The target is a HEAT repeat domain-containing protein.

Target sequence: MNKTDSMAFLRAQQPLPDDDQLSQDLIDAYDVARRLFVADPDRAALSLFLRSFGTGDGWGVYPLVEDVFHACDRSDTVAAIREALEDPTLPDGSRYWVTQLAAAFPDSTLREGLARSLRSAHPDVREAAEMALEMLDRHATR

Starting binder sequence: MVRLGYYIEIVREEGKPPVAKLFEPYEYPDGSVEEPAIMRIPVEYFDDEEEALKFMRRYERSLLRRRR

Predicted structure:
Amino acid sequence: MNKTDSMAFLRAQQPLPDDDQLSQDLIDAYDVARRLFVADPDRAALSLFLRSFGTGDGWGVYPLVEDVFHACDRSDTVAAIREALEDPTLPDGSRYWVTQLAAAFPDSTLREGLARSLRSAHPDVREAAEMALEMLDRHATR
Amino acid sequence: MVRLGYYIEIVREEGKPPVAKLFEPYEYPDGSVEEPAIMRIPVEYFDDEEEALKFMRRYERSLLRRRR
Repeated sequence: MNKTDSMAFLRAQQPLPDDDQLSQDLIDAYDVARRLFVADPDRAALSLFLRSFGTGDGWGVYPLVEDVFHACDRSDTVAAIREALEDPTLPDGSRYWVTQLAAAFPDSTLREGLARSLRSAHPDVREAAEMALEMLDRHATR
Repeated sequence: MVRLGYYIEIVREEGKPPVAKLFEPYEYPDGSVEEPAIMRIPVEYFDDEEEALKFMRRYERSLLRRRR
């Protein structure tokens, strides 16, 4: 799959199906797209990845997506995370993963989005938001 | 591909500050194994390595609750 096909694939998976509806072929194609953008970063893919997360952990693949964000410029990564956290249409499954990604890229501009995650009805999203805010506060004092 | 579990290490590289990393080893259908790192946090954000490891164990527990 080339970059154009990987972008089209991601646009079709906003979000991916929940874990119990995934197939091996689907998650393997997602992992191919992930590896492609790690090797050939493109800021345009960031918002697509942030809205791609279904419920669960994508058979373990969703945590690996963090590498896509390390491969891009930090300012592009932070901006994309902020936009997703503040997006009222963010898929429910995606909010957990975007909130966890925020912990890996602490920045004061993420506070409003993290406050929204603290108000989530889902306890694991609220816990992820507490962890991300802890990292942000530690980052701010260093 | 099949995940093999998680493990946490403090990674020290010459000339770089120590970083706590969570690793998620995977076995692919061809039998190859990769050990990508996820959630990389600088140890210097914490009072010591034990505090960084405690934070990483909390993150790991959060991930395990998502697996179902």

All structures and binding effects described here are computed predictions, not experimental measurements.

Trial 1 combines I38V, D48S and S62Q in the starting binder, and predicted affinity is essentially unchanged. V38 covers target P63 and L64 as isoleucine does, and position 48 makes no steady contact with either side chain. Q62 keeps a hydrogen bond to target Y96 and trades the one to Q100 for packing against E127. The starting design is retained.

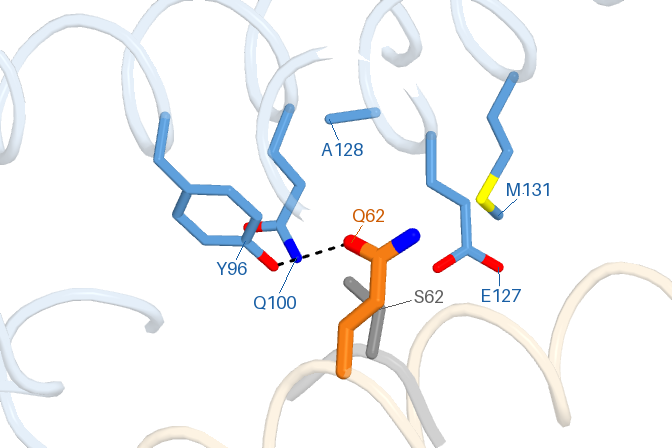
Binder substitution S62Q near target Y96, Q100 and E127, with the old side chain in gray, the new one in orange and target residues in blue. In every panel, a dashed line is a polar contact in that particular model; the text follows the consensus of the predictions, so the two can differ.

Trial 2 introduces A37E, Y59R and S62Q, and the variant is predicted to bind worse. Position 37 still only grazes target D67. In the binder's helix, R59 hydrogen-bonds to target Q100 but gives up tyrosine's packing on M131, while Q62 loses serine's bonds to Y96. Binder R40 also lets go of target E66 and H70. Lost nonpolar contact is a plausible cause, though no substitution is isolated.

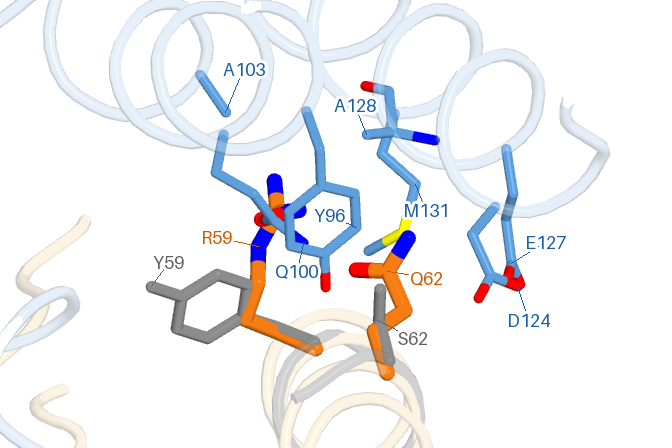
Binder S62Q and Y59R with target Y96, Q100, E127 and M131.

In trial 3, Y26P makes predicted binding much weaker. Binder Y26, in the second strand, hydrogen-bonds to the backbone of target G60 and V61 and packs on G60 and L64. Proline keeps none of this, and binder R3 and E24 also lose contact with G60. Lacking a backbone NH, proline may distort the strand as well.

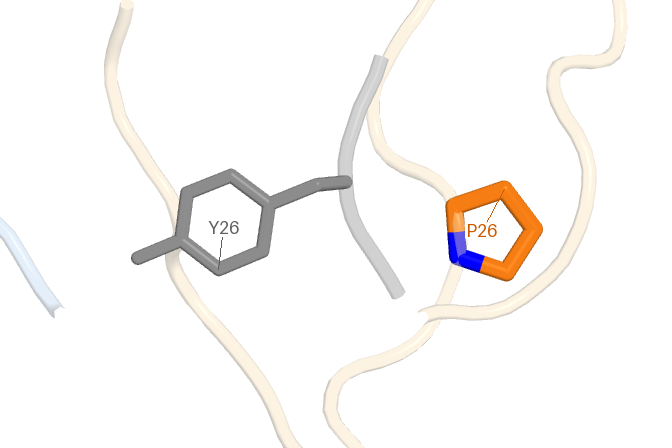
Binder Y26P, with the old binder laid onto the new pose and no target residue close enough to draw.

Trial 4 pairs E24Q with R66Q, and predicted affinity increases. Binder E24 merely rests on target G60, whereas Q24, whose amide can donate a hydrogen bond, engages its backbone. In the helix, Q66 preserves arginine's packing on target Y96 and W97, adding a hydrogen bond to D124 and a backbone-to-backbone bond with D57. Either substitution could account for the gain, and both are carried forward.

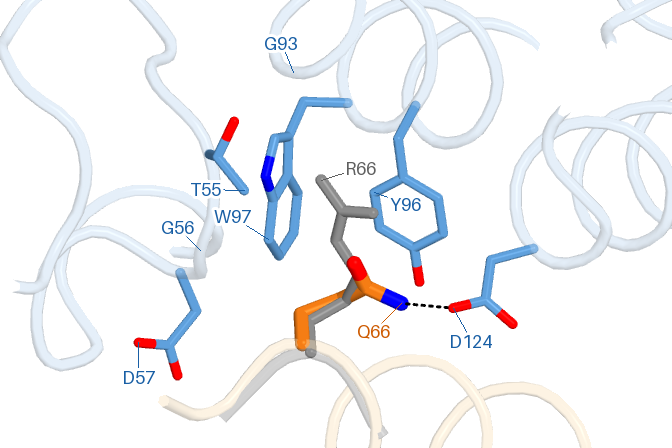
Binder R66Q among target D57, Y96, W97 and D124.

Trial 5 makes Y59M in the best design so far, with no appreciable change in predicted binding. Methionine packs on target Q100 and M131 just as tyrosine does, suggesting that a long nonpolar side chain can stand in for the ring. Y59 stays.

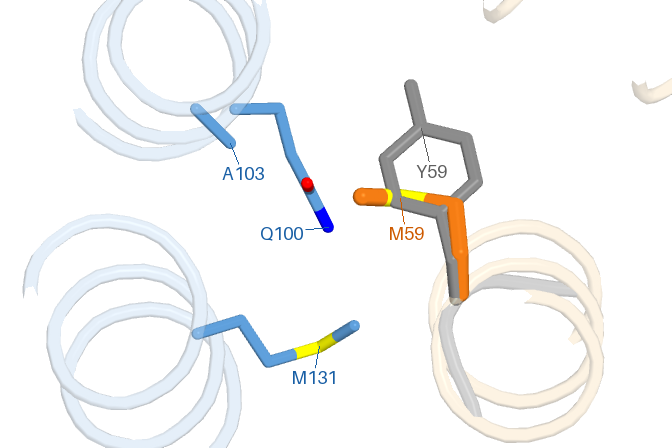
Binder Y59M beside target Q100, A103 and M131.

The substitution in trial 6, F46V, is predicted to destabilize the complex. Valine still touches target M135 and R138 from a binder loop, and its backbone gains a hydrogen bond to R142. However, neighboring binder Y45 loses its contacts with target R138 and its hydrogen bond to H139. The larger phenylalanine probably helps hold this loop in position.

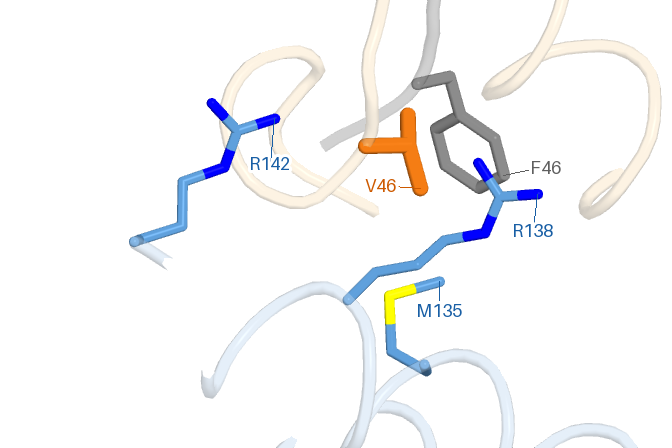
Binder F46V with target M135, R138 and R142.

With R3S and L63W, the trial 7 variant is predicted to bind worse. Binder S3 forfeits arginine's salt bridge to target D57 and scarcely reaches W59 and G60. Binder W63 extends leucine's contact with target W97 to P63, Y96 and Q100, while binder R58 loses its salt bridges to E127 and E130. The bulky indole may displace the helix, but its effect cannot be separated from that of R3S.

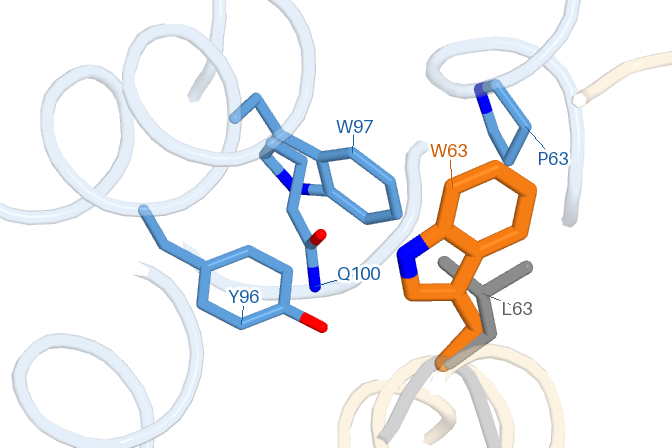
Binder L63W against target P63, Y96, W97 and Q100.

Trial 8 brings together E44A, Y59I and R65M, and predicted affinity decreases sharply. The variant cannot be placed reliably on the target, so only the old contacts can be described. Binder E44 pairs with target R142, Y59 packs on Q100 and M131, and R65 bridges D124 and E127. Removing charges at two sites while shortening a packing residue may be too much at once.

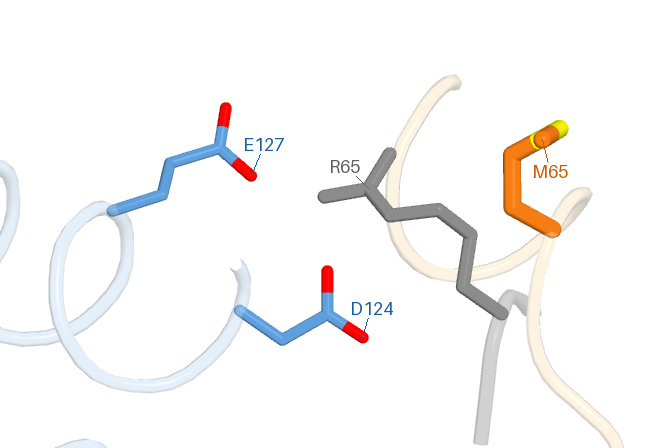
Binder R65M near target D124 and E127, with the variant laid onto the earlier design's pose.

In trial 9, P25K is predicted to stabilize the complex. Neither residue has a steady target contact at this second-strand position. Binder M1 gains packing on target V61 and binder Q24 loses its bond to G60, which does not explain the result. Replacing proline may allow a more regular strand. K25 joins the best design so far.

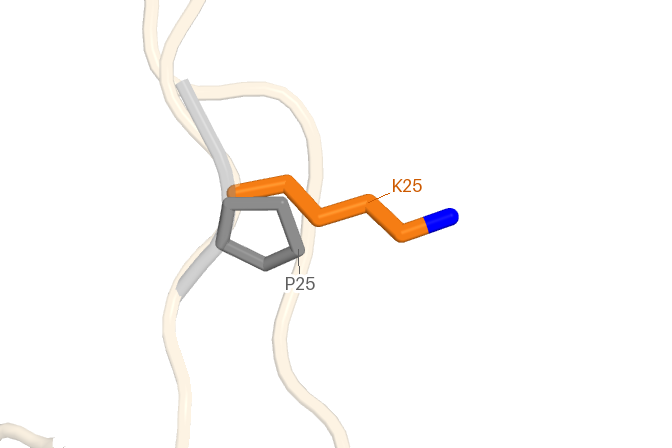
Binder P25K, with no target residue close enough to draw.

Trial 10 adds R3F, A37P and I38V, and predicted binding is stronger. Binder F3 gives up arginine's contacts with target D57, W59 and G60, so these appear dispensable here. P37 only brushes target D67, as alanine does, while V38 packs on both P63 and L64, where isoleucine in the preceding design reaches only P63. Binder Q24 regains its bond to G60, M1 contacts target D31, and Y28 packs on target R35. The group may seat the sheet better, and all three substitutions are kept without any earning individual credit.

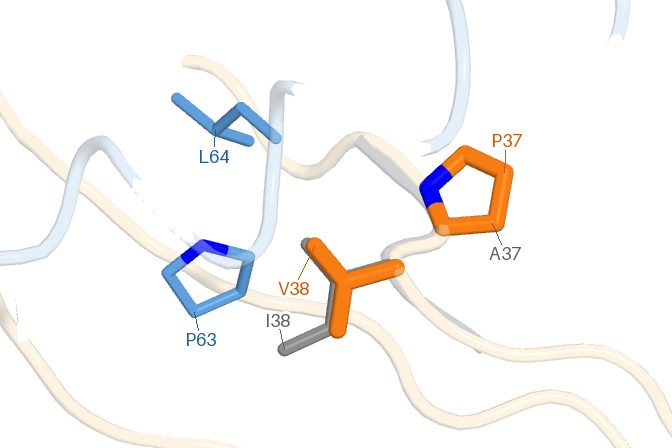
Binder I38V and A37P near target P63 and L64.

Predicted affinity decreases in trial 11, which makes E34W. Binder E34, in the third strand, forms a salt bridge with target R35. Tryptophan instead packs on target L64, while binder Y26 loses that same contact and M1 leaves D31 and V61. The new ring seems to compete for an already covered surface at the cost of a charge pair.

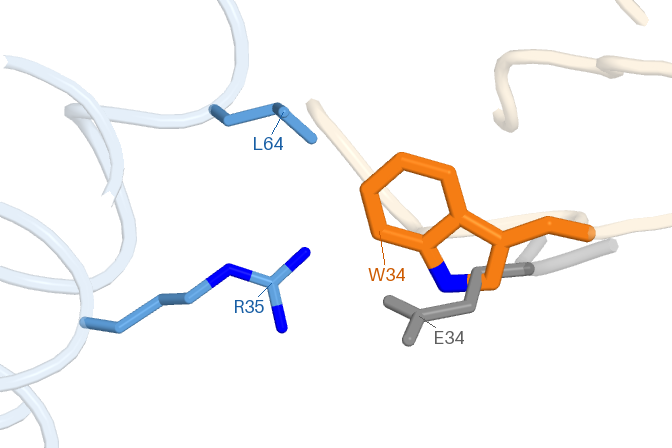
Binder E34W with target R35 and L64.

Trial 12 tests M1I, which is predicted to bind about equally well. Both hydrophobic side chains pack on target D31 and V61, so the binder's N terminus appears tolerant of a change in shape. M1 is retained.

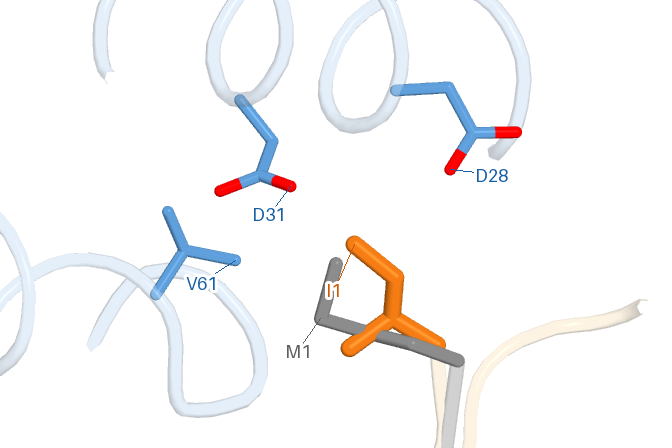
Binder M1I beside target D28, D31 and V61.

Trial 13 makes V38A, M39I and R40I in the fourth strand, and the variant is predicted to bind far worse. Binder A38 reaches target P63 but no longer L64, and I39 abandons methionine's packing on A103 and A104. Binder I40 makes a backbone hydrogen bond to target E66 but cannot replace arginine's salt bridges to E66 and D67 or its hydrogen bond to H70. The strand thus loses both packing and charge complementarity, in unknown proportions.

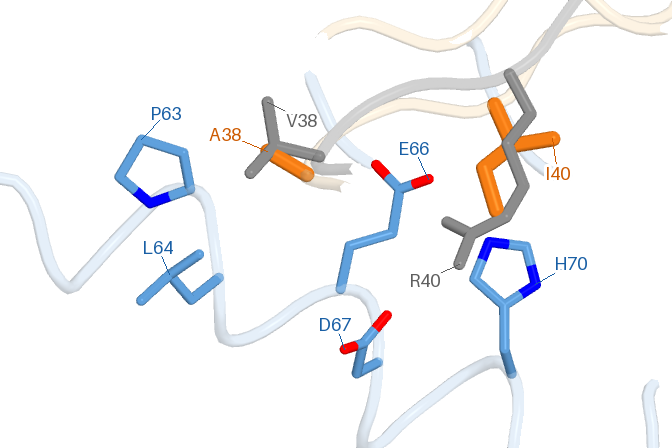
Binder R40I and V38A with target P63, L64, E66, D67 and H70.

In trial 14, I41V and Q66E leave predicted affinity roughly where it is. Binder V41 still packs on target M135. Binder E66 loses glutamine's hydrogen bonds and puts a negative charge near target D124, yet keeps the packing on Y96 and W97, which may matter more. Neither substitution is adopted.

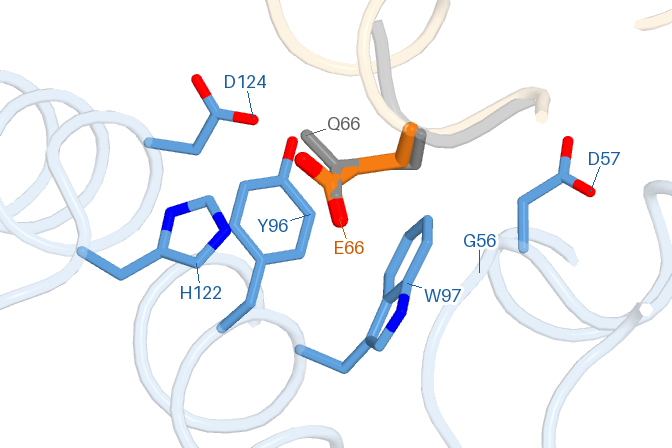
Binder Q66E among target D57, Y96, W97 and D124.

Predicted binding is weaker with Y59V in trial 15. Valine hardly reaches target Q100 and M131, and binder R40 loses its salt bridge to target E66. Since methionine is tolerated here, the likely problem is valine's short reach, perhaps compounded by the poor fit of β-branched residues in helices.

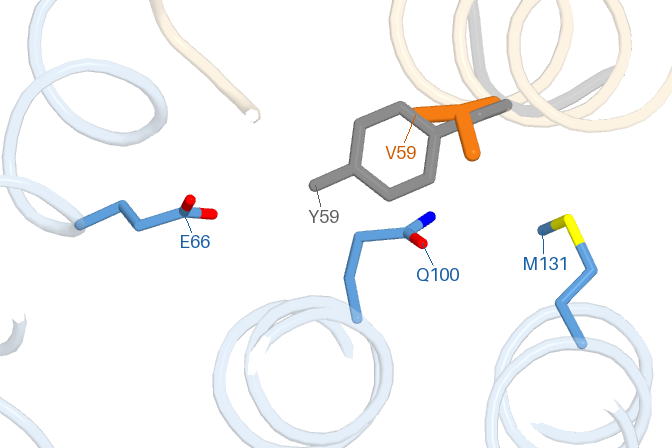
Binder Y59V with target E66, Q100 and M131.

Trial 16 combines Y26W, V38R and R67K, and is predicted to destabilize the complex substantially. Binder W26 extends tyrosine's contact with target L64 to G60 and V61. Binder R38 keeps valine's packing and adds a hydrogen bond to the backbone of target P63 and a salt bridge to D67, while K67 preserves the pairing with target D57. These local contacts do not explain the decline. Two enlarged side chains may crowd L64, and binder M1, Y28 and F46 lose packing on target V61, R35 and M135, respectively.

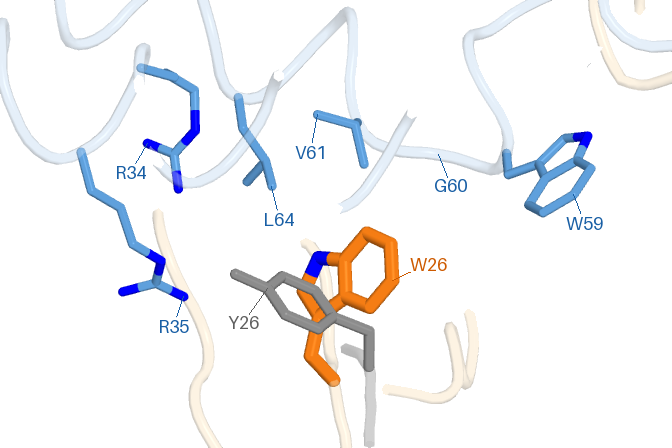
Binder Y26W with target R35, G60, V61 and L64.

The best design overall comes from trial 10. It carries R3F, E24Q, P25K, A37P, I38V and R66Q, has a confidently modelled interface, and is predicted to bind far better than the starting design.

Final binder sequence: MVFLGYYIEIVREEGKPPVAKLFQKYEYPDGSVEEPPVMRIPVEYFDDEEEALKFMRRYERSLLRQRR

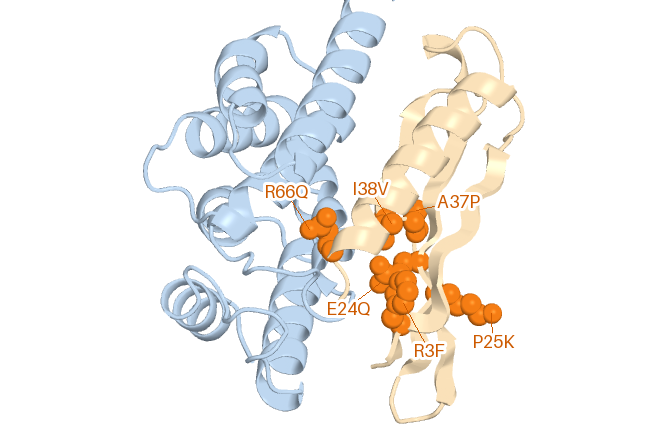
The final complex, with the target in pale blue, the binder in pale orange and side chains that differ from the start as orange spheres.

Against this target, the predictions favor hydrophobic packing flanked by matched charges. In the binder's sheet, they favor Y26 and a compact nonpolar residue at 38 over target P63 and L64, with M39 on A103 and A104. Binder Y45, F46 and F55 cover target M135, and position 59 needs the reach of tyrosine or methionine for Q100 and M131. Binder L63 lies on target W97, and glutamines at 24 and 66, favored as a pair, meet G60 and the Y96–W97 surface. The favored designs keep acidic binder E34 and E44 opposite target R35 and R142, and basic binder R40, R58 and R65 opposite the acidic groups of target E66, D67, D124, E127 and E130, although of these charges only E34 is tested alone. The predictions disfavor proline at binder positions 25 and 26, valine at 46 or 59, tryptophan at 34, and combinations that strip salt bridges or add bulk around target P63 and L64.